User: What am I looking at, and how does the starting antibody sit?
Target, an alphaproteobacterial YbgC/FadM family acyl-CoA thioesterase: MNNLSKSQAGNQTQNHIHALRVYWEDTDAAGIVYYANYLKYTERARSEILYAAGIDQTEMRETGGVVLAVRACNTEYHLPARLGDQLEVHTAVIAVKGASFELRQTVMRGIDALVVMDVRLACIDPISGKPARLPAQIKAVLSGTKV
Starting Fv: VH: QVQLQESGPGLVKPSETLSLTCTVSGGSINKRGVSWGWIRQPPGKGLEWIGSILFEGIAYYNPSLKSRVTISVDTSKNQFSLKMNSMTAADTAVYYCARISPMYSDDPGARTGSAVDYWGQGTLVTVSS VL: QSALTQPPSVSGAPGQRVAISCTGSSANIGGGYTVHWYQQLPRTAPKLLIYGNSNRPSGVPDRFSGSQSGTSASLVITGLQPEDEADYFCQSTDQTRQMMVFGTGTKVTVL

Expert: All structures and binding outcomes here are computed predictions, not measurements. Numbering is sequential along each chain; residues labelled heavy or light are the antibody's, and the rest are the target's.

Heavy R32, in CDR-H1, pairs with E76. CDR-H2 lies against strands bearing H90, T106 and M108, while CDR-H3 reaches H78, L79, D85 and D112.

User: Does heavy I58H/P102K/A110Y push affinity up or down?

Expert: Far down, by prediction. Heavy I58 rests on H90 and T106, heavy P102 on H78 and L79, and heavy A110 grazes R82. The mutant has no reliable pose, so the cause is unclear, though two nonpolar contacts turning polar may contribute.

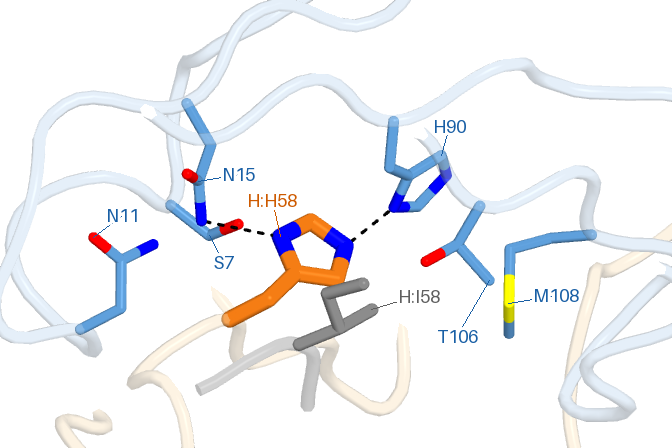
Heavy I58H near H90, T106 and M108, with the old side chain gray, the new orange and target residues blue. Throughout, dashed lines are the polar contacts of just the one model drawn; the text goes by what most predictions agree on, which may be fewer bonds.

User: Judge heavy G33K/F55P: does binding drop?

Expert: Yes, predicted binding drops. Lysine leans on H78, which glycine only brushes, but proline gives up a faint R104 contact and heavy Y60 loses G110. Proline's rigid backbone may disturb CDR-H2.

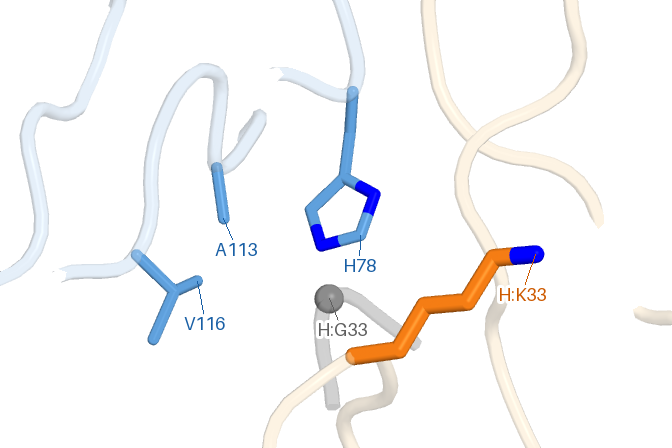
Heavy G33K beside H78, A113 and V116.

User: True or false: heavy E56D boosts affinity.

Expert: False; computed affinity stays about level. The shorter acid leaves R104 and the pose shifts, with heavy F55 gaining V116 and heavy W49 losing I111. The changes may offset each other.

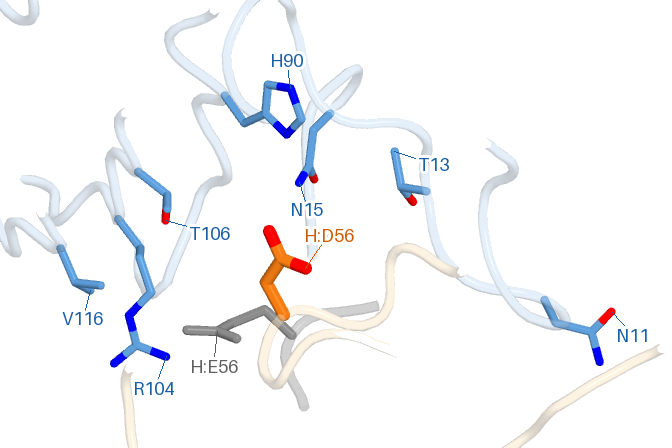
Heavy E56D with N15, H90 and R104.

User: Does heavy A59I hold the target more tightly?

Expert: Seemingly yes, in the model, and it becomes the incumbent. Alanine skims S7 and isoleucine makes no lasting contact, so the benefit looks indirect. Its branched side chain may settle CDR-H2: heavy F55 gains V116, heavy I58 gains M108, and the heavy G57 backbone hydrogen-bonds to N15.

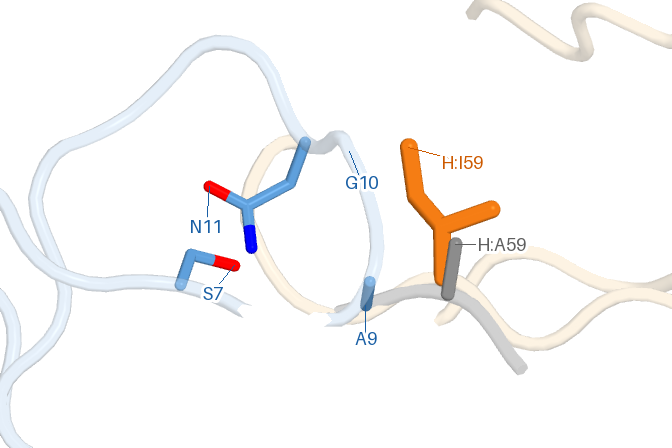
Heavy A59I near S7, A9 and N11.

User: Would I regret ordering heavy G57D/P108Y?

Expert: No, predicted binding improves, and both mutations carry forward. Aspartate trades glycine's backbone bond for packing against N15 and a salt bridge to positively charged R104. Tyrosine reaches nonpolar I32, where proline has no stable contact. Either could be responsible.

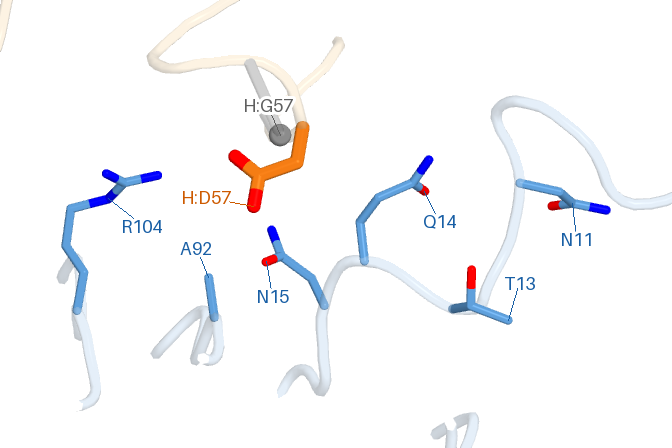
Heavy G57D with N15 and R104.

User: What would you anticipate from heavy G33Q/F55Y/G109Y?

Expert: A predicted decline. Glutamine hydrogen-bonds to H78, and the tyrosine at heavy 109 adds A30 and I32. However, heavy Y55 loses phenylalanine's V116 contact and heavy P102 comes off H78, perhaps displaced by glutamine.

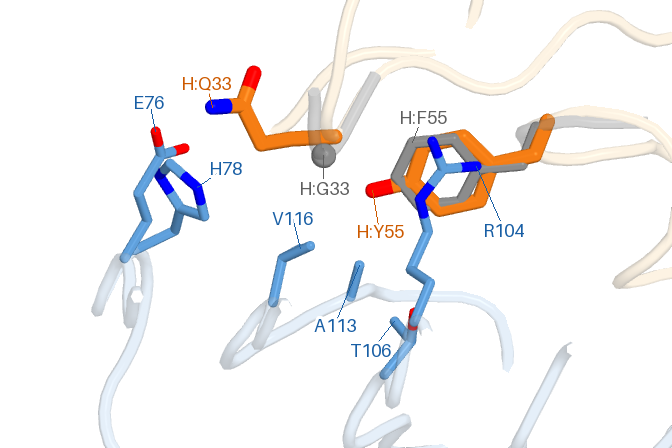
Heavy F55Y and G33Q near H78, R104 and V116.

User: Your opinion on heavy S35T/R111K: up or down?

Expert: Neither, the model suggests. Threonine drops serine's marginal touch on I111. Lysine still lies against R82 and R109 but loses arginine's D85 salt bridge and hydrogen bond to the L83 backbone, which therefore seem dispensable here.

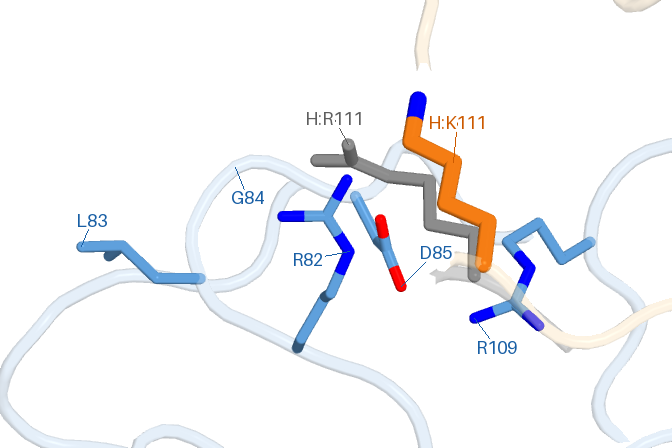
Heavy R111K with R82, L83, D85 and R109.

User: Judge heavy R32K/Y104L/T112S: does binding fall?

Expert: No, predicted binding climbs, making this the incumbent. Lysine keeps the D118 salt bridge, loses the one to E76 and adds V116. Leucine settles on L79 and P80, whereas tyrosine only grazes H78 and L79. Serine preserves threonine's L79 contact and backbone bond to R109, while heavy D57 loses its salt bridge. Leucine suits that greasy patch, but no mutation is tested alone.

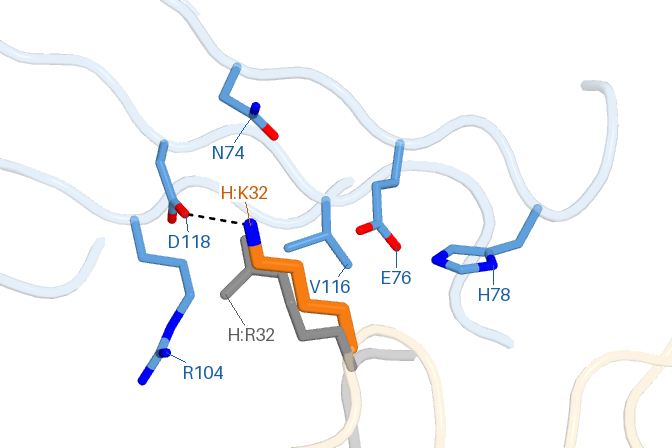
Heavy R32K with E76, V116 and D118.

User: True or false: heavy F55I raises affinity.

Expert: False; expected affinity is about the same. Isoleucine loses the ring's packing on V116 and hardly reaches R104. Heavy E56 forms a salt bridge with R104, possibly compensating.

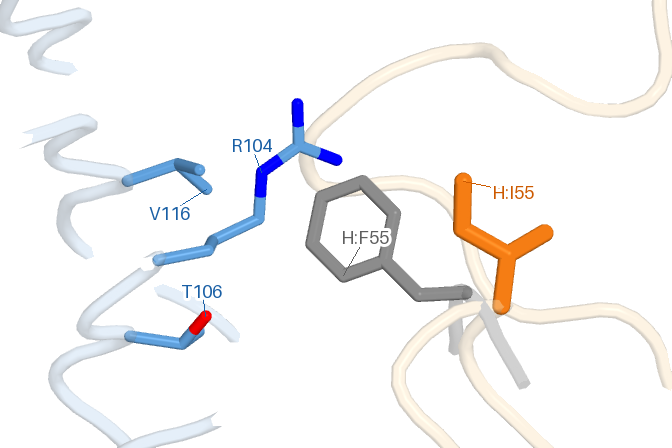
Heavy F55I beside R104, T106 and V116.

User: Does heavy D57L/I59Q/S112V grip more tightly?

Expert: Seemingly not; its modelled grip loosens greatly. Leucine keeps T13 but cannot make aspartate's hydrogen bond to N15. Glutamine just brushes Q12, and valine retains serine's contacts, yet heavy L104 leaves L79 and P80. Losing that packing, or isoleucine's indirect benefit, could explain it.

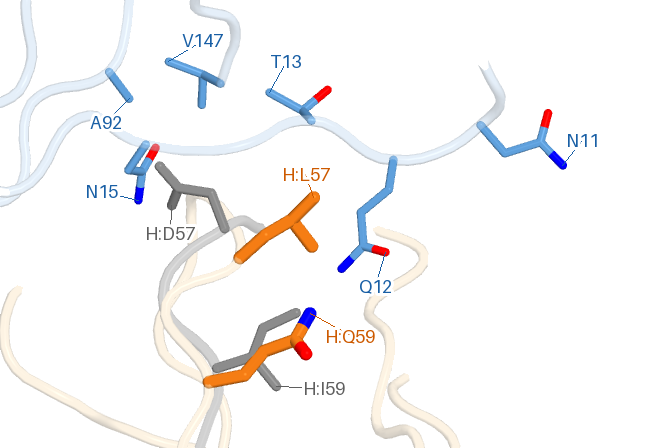
Heavy D57L and I59Q near Q12, T13 and N15.

User: Is heavy Y61M/P102V/Y108R an order I'd regret?

Expert: Probably; predicted binding is much worse. Heavy 61 has no consistent contact either way, valine keeps H78 and L79, and arginine keeps the backbone bond to R82, so the contacts don't explain it. Losing proline's rigidity or adding positive charge near R82 might.

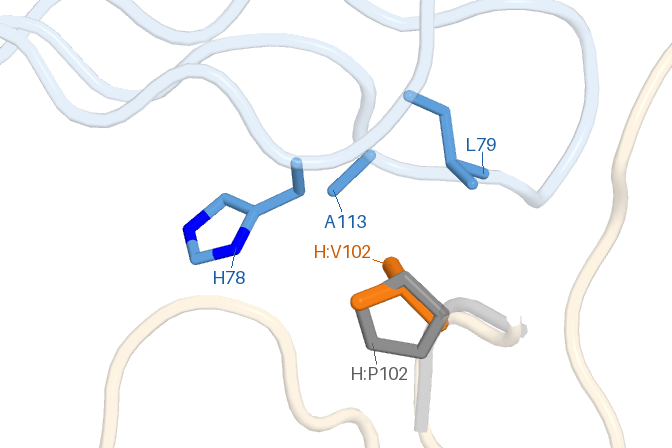
Heavy P102V beside H78, L79 and A113.

User: What outcome would you expect for heavy G33Y/I58P/Y60H?

Expert: A decline in computed binding. The new tyrosine meets H78, but proline loses T106, and histidine keeps only I111, without the hydrogen bonds to H90 and G110. Heavy F55 also leaves R104 and V116, suggesting a generally looser CDR-H2.

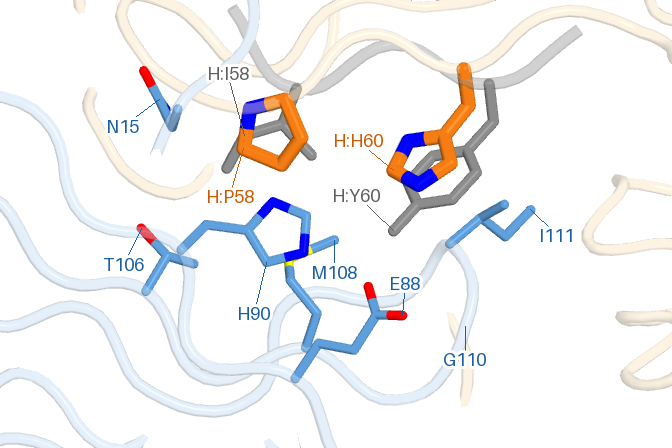
Heavy Y60H and I58P with H90, T106, M108 and I111.

User: Does heavy I58Y/Y61M move affinity up or down?

Expert: Down, the prediction says. Tyrosine keeps H90 and M108 but swaps T106 for L4, and methionine's backbone bonds to N3. The pose shifts, breaking hydrogen bonds to N15 and H90. The ring may be too bulky, though methionine could share the blame.

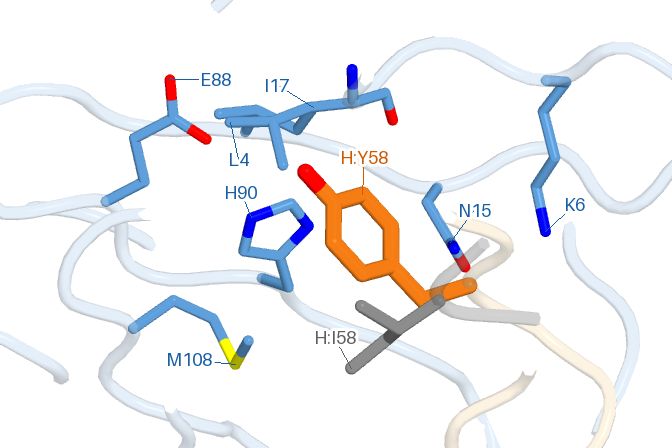
Heavy I58Y among L4, H90 and M108.

User: Judge heavy D57N/Y60T: does binding weaken?

Expert: No, predicted binding holds steady. Asparagine leaves T13 and N15, merely grazing A92, and threonine retains only I111. The contacts don't explain this tolerance, but the lost hydrogen bonds appear nonessential.

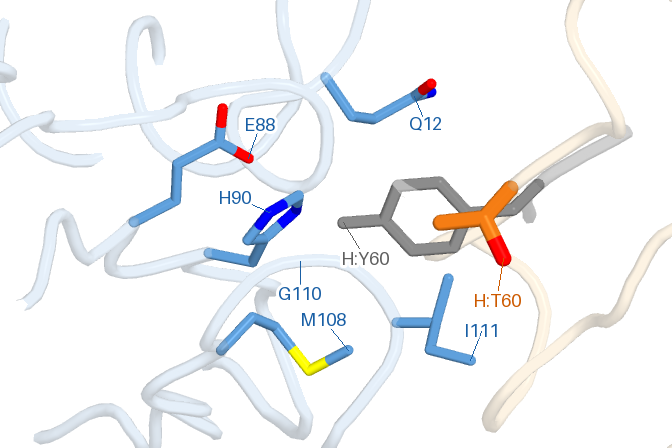
Heavy Y60T near H90, G110 and I111.

User: Which design comes out best, and what does this target want?

Expert: The incumbent, heavy R32K/G57D/A59I/Y104L/P108Y/T112S, is predicted to bind far better than the start.
Its sequence: VH: QVQLQESGPGLVKPSETLSLTCTVSGGSINKKGVSWGWIRQPPGKGLEWIGSILFEDIIYYNPSLKSRVTISVDTSKNQFSLKMNSMTAADTAVYYCARISPMLSDDYGARSGSAVDYWGQGTLVTVSS VL: QSALTQPPSVSGAPGQRVAISCTGSSANIGGGYTVHWYQQLPRTAPKLLIYGNSNRPSGVPDRFSGSQSGTSASLVITGLQPEDEADYFCQSTDQTRQMMVFGTGTKVTVL

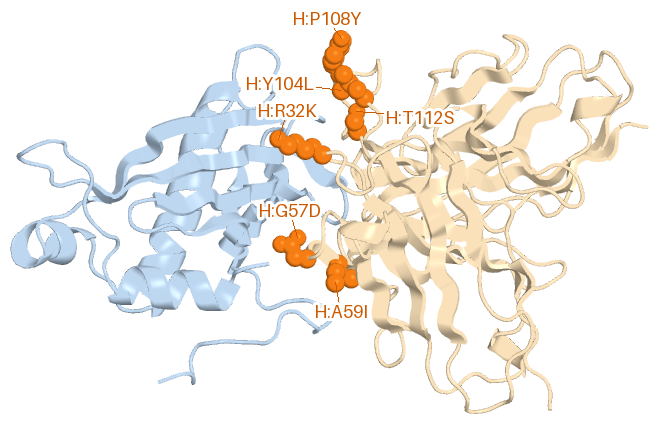
The final complex, with the target pale blue, the binder pale orange and mutated side chains as orange spheres.

The predictions favor nonpolar packing in two areas: heavy L54 and I58 over the H90, T106 and M108 surface, and heavy P102 and L104 over H78, L79 and P80. Isoleucine at heavy 59, the only gain isolated, seems to help indirectly. Around these, the best design places a positive heavy K32 by D118, a polar heavy D57 by N15, and hydroxyls from heavy S114 and light T93 by D112. Heavy 55, 56, 60 and 111 tolerate some substitutions.

The predictions disfavor enlarging heavy G33, replacing heavy I58, Y61 or P102, and putting proline in CDR-H2. Each of those cautions comes from combined mutations, so the individual blame remains uncertain.